# Shaping a minibinder for a leucine rich repeat variant

The target is a leucine rich repeat variant from Bifidobacterium adolescentis, possibly one domain of it: MDWFTQVEALRRGGMPLADAVYSKERLVRAEAARHPDLTPRQERVLSRDPEPLVRALIAMRPGLDPDLADALSYDPDAHVLRAVAARLDLTDGQRARLARSEDAVVQSLIGRADAAAWLDGLPFAPEPAEGRKGLFR

The starting design is an 86-residue minibinder: DEEDLRELEREEQEELRRVVREIKEVLKDNDDDEDVDRQIRKLWARYIMRTTLRRYRAAMRVERRRARRRRRRRDRRDDRRRDRRR

Folding the sequences together gives this model.
Amino acid sequence: MDWFTQVEALRRGGMPLADAVYSKERLVRAEAARHPDLTPRQERVLSRDPEPLVRALIAMRPGLDPDLADALSYDPDAHVLRAVAARLDLTDGQRARLARSEDAVVQSLIGRADAAAWLDGLPFAPEPAEGRKGLFR
Amino acid sequence: DEEDLRELEREEQEELRRVVREIKEVLKDNDDDEDVDRQIRKLWARYIMRTTLRRYRAAMRVERRRARRRRRRRDRRDDRRRDRRR
């Protein structure tokens, strides 16, 4: 069964989710990462997936295990880091790690979060990259 | 393909410019710091959701085209094998 047929089967409930999580096809695993019924163990498996798209989709999940969000804040892939940076539940440690990223979108994302924290009386995370000024002009 | 990647990058840059404009409008209009933060984080979350899903859908299109090309190559090889065997 090809990957496209597997994705369609998963969407209509005709494929076991566990089979999709361990599929050899990266796009079947990506579809599993979007699935509402992932267990915490399946989320952990996919958070370590070799495909960055799969990890980014996991980082976008509401209610993701805080330990997984923390692990993903170390991710080498810019799109994964962007997904982490967009989370509403960032910790100070995660913000400090993201502040070291060279990715302009990540820097833009945490710049507003730092400014919002400043407006609420919280200190900025580590001194932000110069690109943050461009977002508030 | 490289063309698909360039188109994806253009779309992402366009979306980024749009979200930055929307954030600037929120900052102009609002004195409530909690409401400002909530609105801005929603705008960023929407941007990240849209661009990640675009990347996923683009990957699906590329993989469907690759599958069609592999089938055409296999069909040509099968035709050449049949011509030799007779």

The binder's second helix lies across a mostly helical target surface, from Trp3 and Phe4, past Glu31, Arg34 and Met60, to Ala86 and Leu109. Nothing here was made or assayed, so structures and binding effects alike are predictions. Every swap is in the binder, and each trial is compared with the baseline, the best design so far.

## D33V and Y56K

What follows from valine at 33 and lysine at 56? The variant scores far below the baseline and yields no reliable model of the complex. Binder Asp33 had no stable contact, but Tyr56 lay against target Leu27, Ala30, Arg34 and Leu53 and hydrogen-bonded to Glu31. Losing that ring is the likelier cause, though the pair cannot be separated.

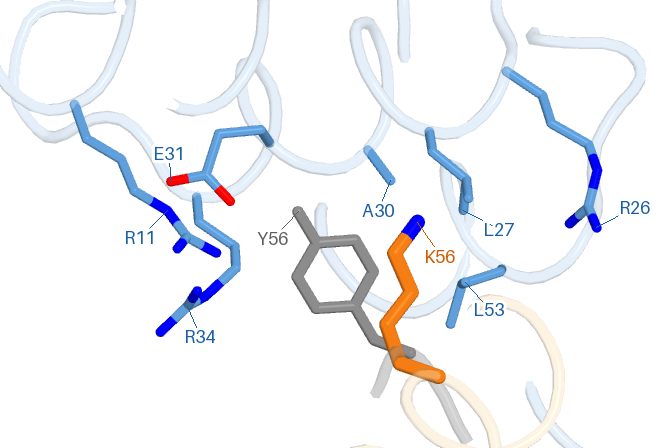
Y56K (old side chain gray, new orange, target blue), overlaid on the earlier pose near target Glu31 and Arg34. In every panel, a dashed line is a polar contact in that particular model; the discussion ignores those that don't recur across predictions.

## V20I and D37F

What do two greasier side chains do? Predicted binding is improved, and both swaps enter the baseline. Binder Val20 had no lasting partner, whereas Ile20 meets target Leu119, Leu122 and Phe124. Asp37 only grazed target Arg112, while Phe37 rests on Ile110 and Gly111. The binder repositions, and its Arg41 gains a hydrogen bond to the target's Ala85 backbone. More buried nonpolar surface plausibly helps.

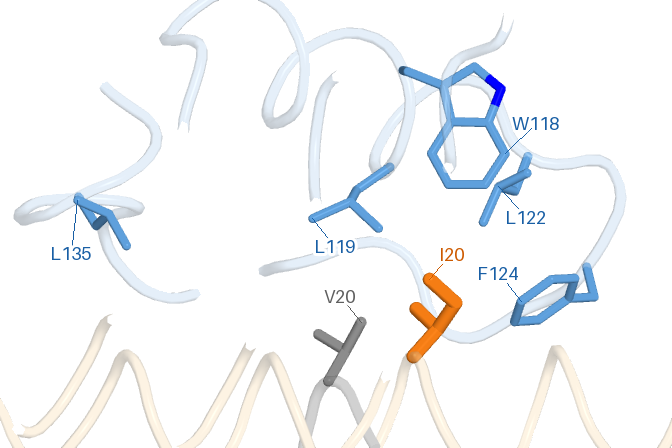
V20I beside target Leu119, Leu122 and Phe124.

## R55A

How does the helix fare with alanine at 55? It comes out behind in the prediction. Binder Arg55 both leaned on and hydrogen-bonded to target His79; alanine touches target Leu135 instead. Binder Leu8 picks up target Phe136, but Ile20 loses target Leu122. This lone swap suggests that reaching His79 is worthwhile.

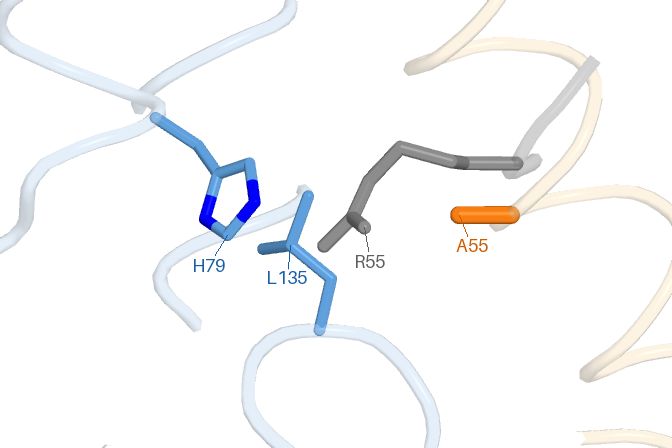
R55A with target His79 and Leu135.

## W44H and A59I

Can a smaller ring at 44 go with a larger residue at 59? The pair is expected to reduce affinity. Binder Trp44 covered target Val105, Ser108 and Leu109, of which histidine keeps only Leu109. Ile59 presses on target Leu27, which alanine merely brushed. In the altered pose, binder Phe37 leaves target Gly111. The smaller, more polar ring may cover its patch too poorly.

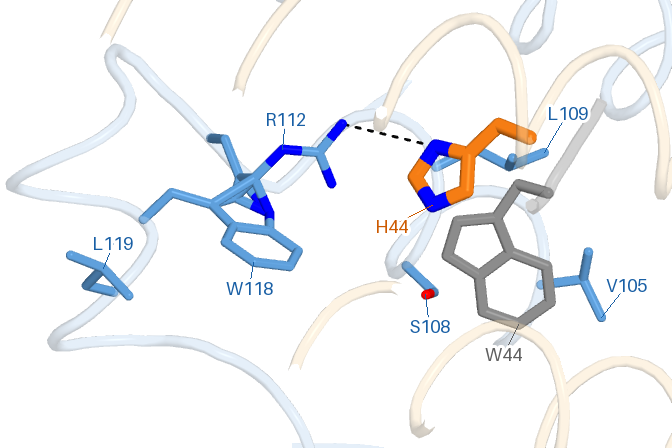
W44H facing target Val105, Ser108 and Leu109.

## A59P and E63P

What about prolines at 59 and 63? The variant falls far behind in the prediction, with no trustworthy placement. Binder Ala59 contributed little contact, but Glu63 touched target Trp3 and Leu27 and formed a salt bridge with Arg26. Proline lacks both that charge and the backbone NH a helix needs, so the helix probably suffers too.

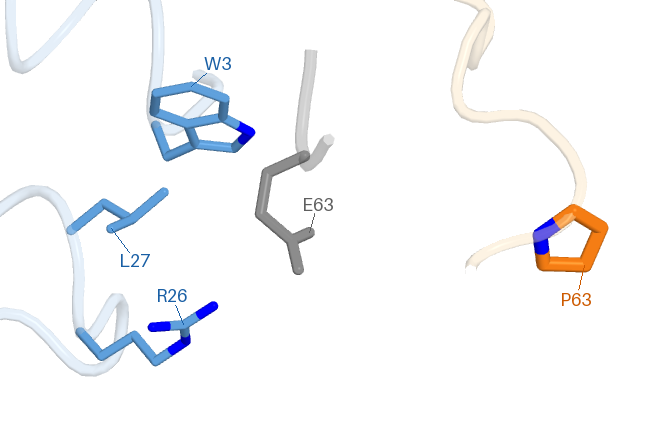
E63P overlaid on the earlier pose, with target Trp3, Arg26 and Leu27.

## N30W and Y47F

What comes of tryptophan in the binder's loop and phenylalanine at 47? Predicted binding is reduced. Neither Asn30 nor Trp30 holds on to the target, and Phe47 loses the faint contact Tyr47 had with target Arg82. The binder moves, taking Phe37 off target Gly111, but the local contacts do not explain why.

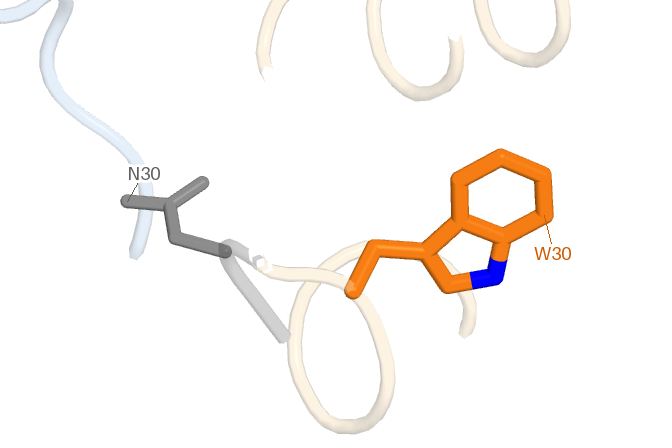
N30W, with the old binder overlaid on the new pose and no target residue near enough to draw.

## L27I and D33P

Do swaps on either side of the binder's loop register? They do: the variant scores below the baseline. Binder Leu27 has no persistent contact in the baseline, and Ile27 only skims target Leu135 and Phe136. Position 33 stays unengaged. Contacts offer no explanation, although both new residues are less favorable in helices.

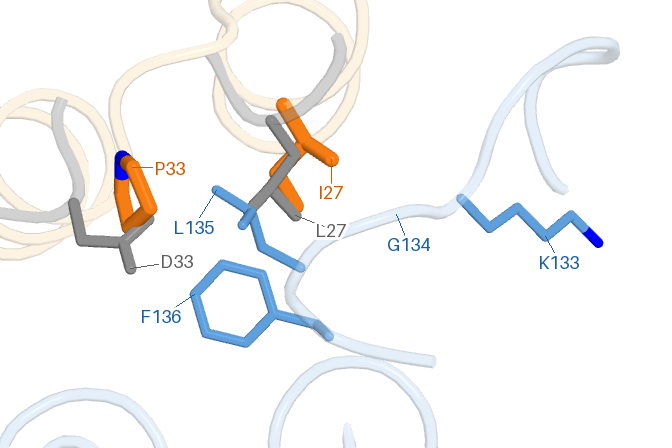
L27I and D33P near target Leu135 and Phe136.

## I23L and L53I

Are leucine and isoleucine interchangeable here? This exchange is expected to reduce affinity. Binder Leu23 sits more firmly on target Leu119 than isoleucine did, and binder position 53 keeps target Arg34. However, binder Arg55 loses its hydrogen bond to target His79, perhaps the same cost seen with R55A.

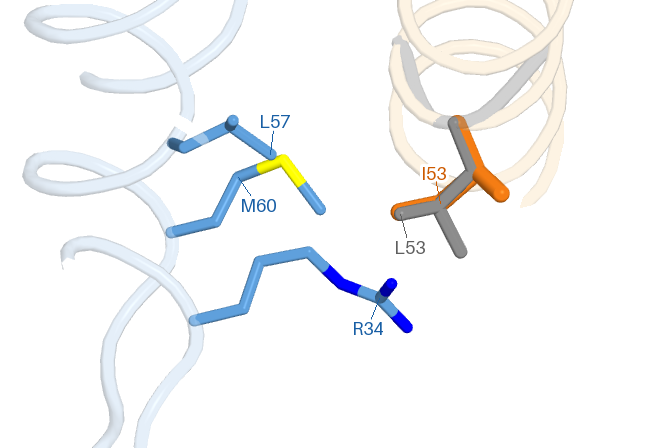
L53I beside target Arg34, Leu57 and Met60.

## N30W and W44L

What if the loop tryptophan is paired with leucine at 44? The design comes out behind in the prediction. Binder position 30 again finds no partner. Leu44 keeps target Leu109 and reaches Trp118, but gives up Val105 and Ser108. As the pose changes, binder Arg41 loses its bond to the target's Ala85 backbone. Being hydrophobic may not be enough at 44.

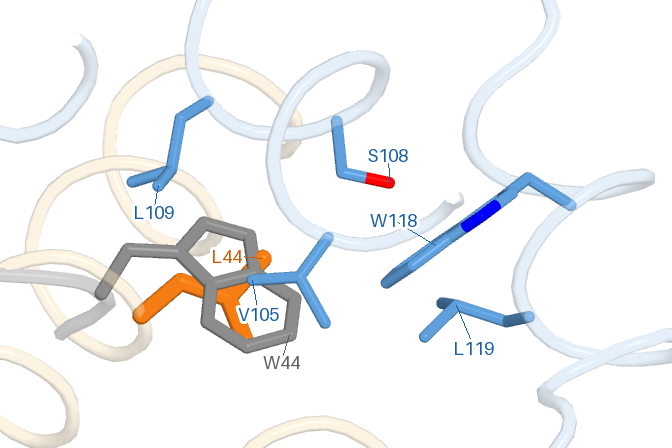
W44L among target Val105, Ser108, Leu109 and Trp118.

## W44Y and T52Y

How do tyrosines at 44 and 52 fare? They score far below the baseline, and no dependable complex emerges. Binder Trp44 had spanned target Val105, Ser108 and Leu109, while compact Thr52 fitted against target Leu57 and Met60. A large ring at 52 could crowd the interface, but either swap may be responsible.

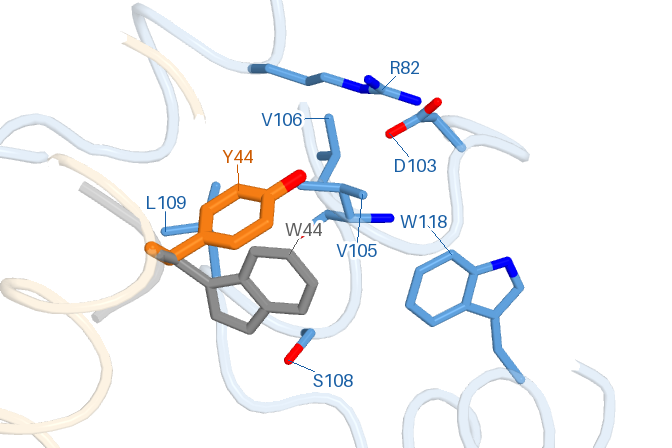
W44Y overlaid on the earlier pose, near target Val105, Ser108 and Leu109.

## R41Y and A67I

What happens with tyrosine at 41 and isoleucine at 67? Predicted binding is sharply reduced, leaving the pose uncertain. Binder Ala67 scarcely reached target Trp3. Arg41, despite the like charge of nearby target Arg95, hydrogen-bonded to the target backbone at Ala85, Arg87 and Leu109. Tyrosine cannot reproduce that fan of donors, which is the probable loss.

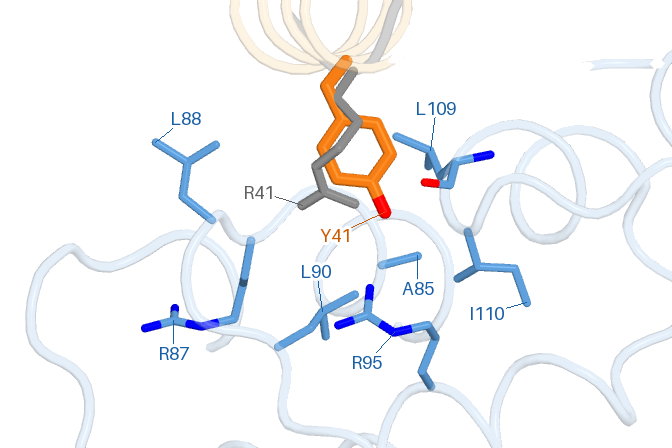
R41Y overlaid on the earlier pose, with target Ala85, Arg87, Arg95 and Leu109.

## I48L and A59K

Is there room for leucine at 48 and lysine at 59? The pair lands far behind in the prediction, without a credible binding arrangement. Binder Ile48 nestled among target Arg82, Ala83, Ala86 and Leu109, and Ala59 lay at the edge of target Arg26 and Leu27. Leucine's different branching could fit badly, or lysine could be repelled by Arg26.

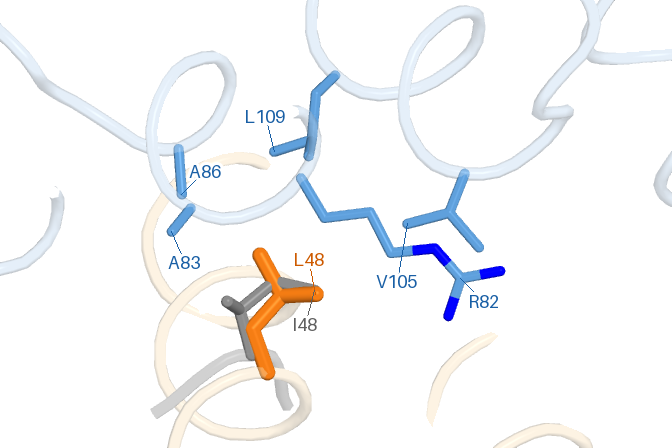
I48L overlaid on the earlier pose, among target Arg82, Ala83, Ala86 and Leu109.

## I48V and M60I

What about valine at 48 and isoleucine at 60? Together they are expected to enhance affinity, and both are carried forward. Binder Val48 keeps target Arg82 and Ala86 while releasing Ala83 and Leu109. Binder Met60 touched target Trp3, Val7 and Leu27; Ile60 settles on Trp3 and Phe4. Binder Ala45 also gains target Ala86, so the compact side chains may seat the helix better.

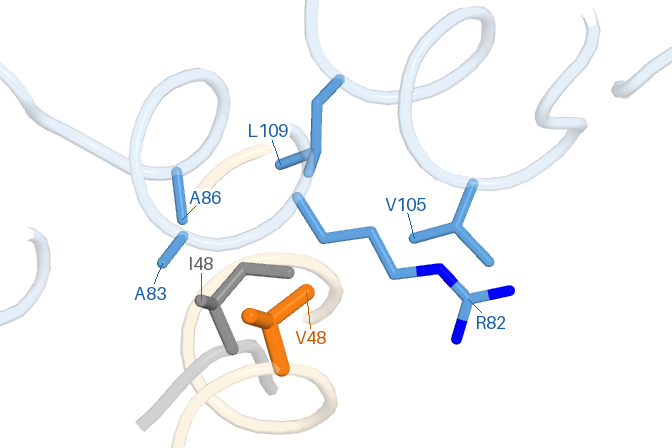
I48V next to target Arg82 and Ala86.

## Y47I

Does position 47 need a ring? With isoleucine there, the design scores far below the baseline. Binder Tyr47 now rests on target Val105, and Ile47 fails to keep any contact. The binder shifts, bringing its Trp44 onto target Trp118. Since the variant with phenylalanine also lost ground, both tyrosine's reach and its hydroxyl may matter.

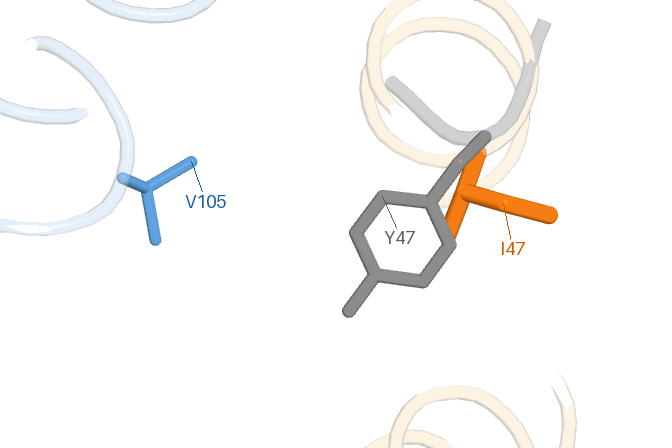
Y47I and target Val105.

## I20P and R64F

What do proline at 20 and phenylalanine at 64 bring? Predicted binding is greatly reduced. Binder Ile20 by now only brushes target Pro126, whereas Pro20 meets Phe124 and Ala125. Phe64 keeps Arg64's partners, target Trp3 and Phe4. Despite new contacts elsewhere, binder Ile60 loses target Phe4 and binder Arg66 approaches the like charge of target Arg26. Proline may also strain the first helix.

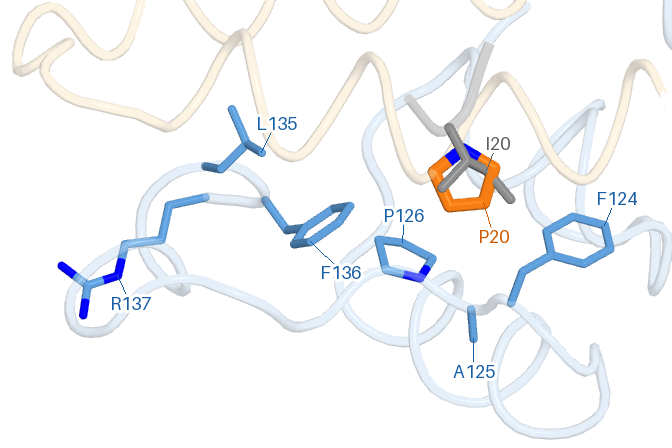
I20P near target Phe124, Ala125 and Pro126.

## V36A and Y56R

How does arginine at 56 do alongside alanine at 36? The variant comes out far behind in the prediction. Binder position 36 goes from no contact to a light touch on target Arg132 and Leu135. Arg56 forms a salt bridge with target Glu31 and keeps Leu53, but loses Tyr56's packing on Ala30 and Leu57 and sits near Arg11 and Arg34. The pose changes too. Repulsion and lost packing plausibly outweigh the salt bridge, echoing the lysine trial.

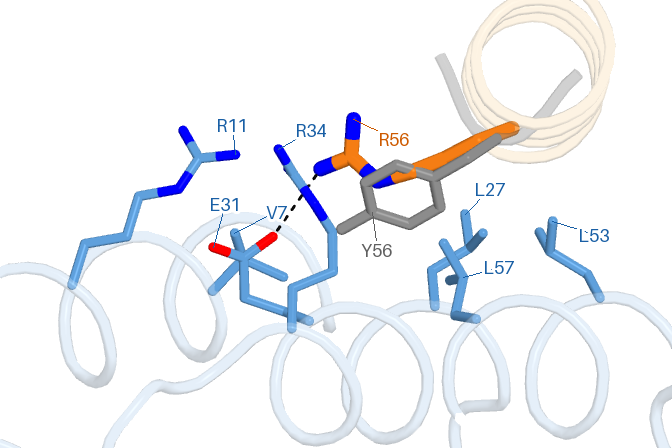
Y56R among target Arg11, Glu31, Arg34 and Leu53.

## Y56H

And histidine alone at 56? It scores above the baseline and is kept. Like tyrosine, binder His56 fits against target Ala30, Glu31, Arg34, Leu53 and Leu57, but its hydrogen bond goes to Arg34 rather than Glu31. The binder resettles, its Ile20 meeting target Phe124 and its Arg57 moving clear of target Arg34. A flat, polar, largely uncharged ring seems to suit this pocket.

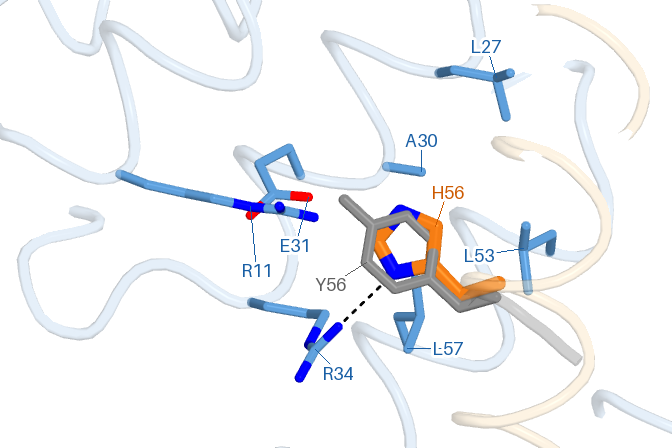
Y56H with target Ala30, Glu31, Arg34, Leu53 and Leu57.

## N30D and A59I

What results from aspartate in the loop and isoleucine at 59? The pair is expected to reduce affinity substantially. Binder position 30 remains unengaged, and Ile59 turns alanine's slight contact with target Leu27 into firm packing. Binder Glu63 gains a salt bridge to target Arg26, but farther away, binder Ile20 and Phe37 lose target Leu122 and Gly111, and binder Arg41 nears target Arg95. Extra bulk at 59 may unseat distant contacts.

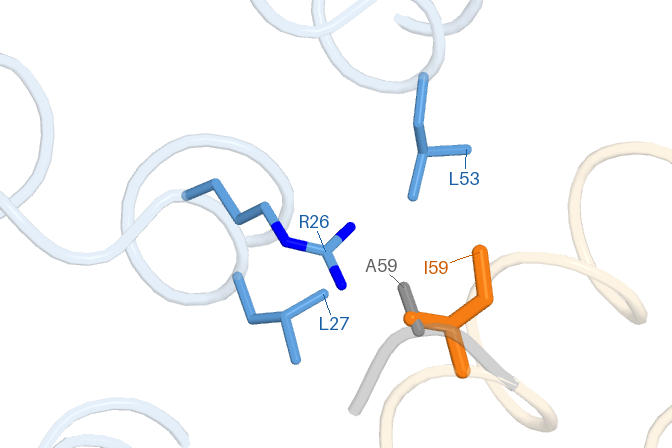
A59I beside target Arg26, Leu27 and Leu53.

## A45V and A67D

What do valine at 45 and aspartate at 67 change? The design comes out ahead in the prediction, and both swaps stay. Binder Val45 keeps alanine's partner, target Ala86, with more nonpolar bulk. Asp67 hydrogen-bonds to target Trp3, where Ala67 had no stable contact, and binder Tyr47 regains target Val105. Either swap could account for the gain.

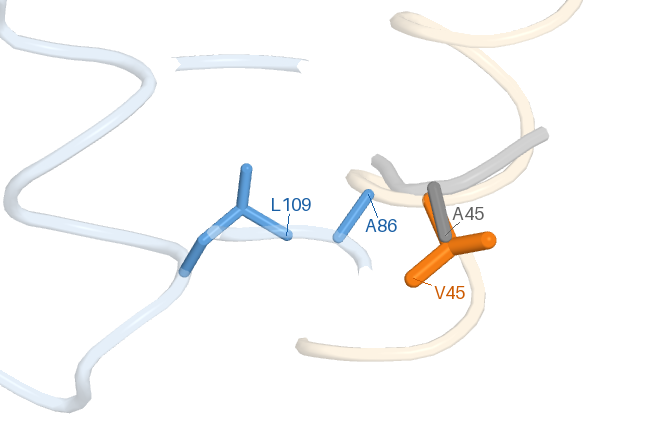
A45V beside target Ala86 and Leu109.

## The resulting design

The best design carries V20I, D37F, A45V, I48V, Y56H, M60I and A67D: DEEDLRELEREEQEELRRVIREIKEVLKDNDDDEDVFRQIRKLWVRYVMRTTLRRHRAAIRVERRRDRRRRRRRDRRDDRRRDRRR

It scores far above the starting design, and its interface is predicted with confidence.

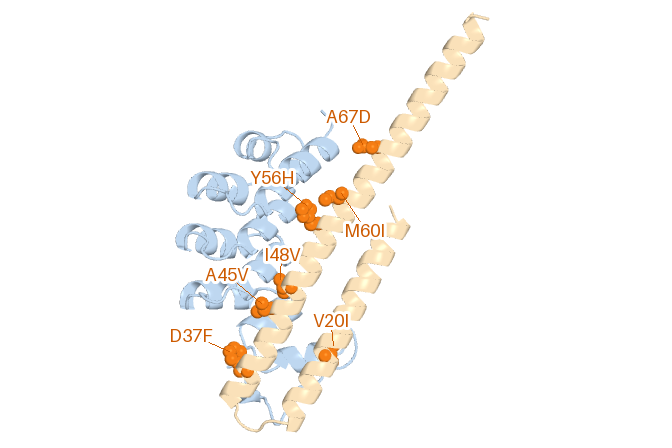
The final complex, with the target pale blue, the binder pale orange and the changed side chains as orange spheres.

## What this target wants

The predictions favor an unbroken second helix carrying most of the interface. At one end, binder Phe37 covers target Gly111 and Phe136, Arg41 donates hydrogen bonds to the target backbone, and the broad rings of Trp44 and Tyr47 cover the patch around target Val105. Compact valines at binder positions 45 and 48 suit target Ala86.

Farther along, they favor a small Thr52 against target Met60, a long Arg55 reaching target His79, and a hydrogen-bonding ring at 56, preferably histidine, beside target Arg34. Binder Ile60, Glu63 and Arg64 gather around target Trp3, with Asp67 supplying a hydrogen-bond acceptor.

The predictions disfavor helical prolines, lysine or arginine at 56, smaller side chains at 44, 47 or 55, and replacing the alanine at 59. Only R55A, Y47I and Y56H were tried alone, so the other preferences are inferences from contacts and paired swaps.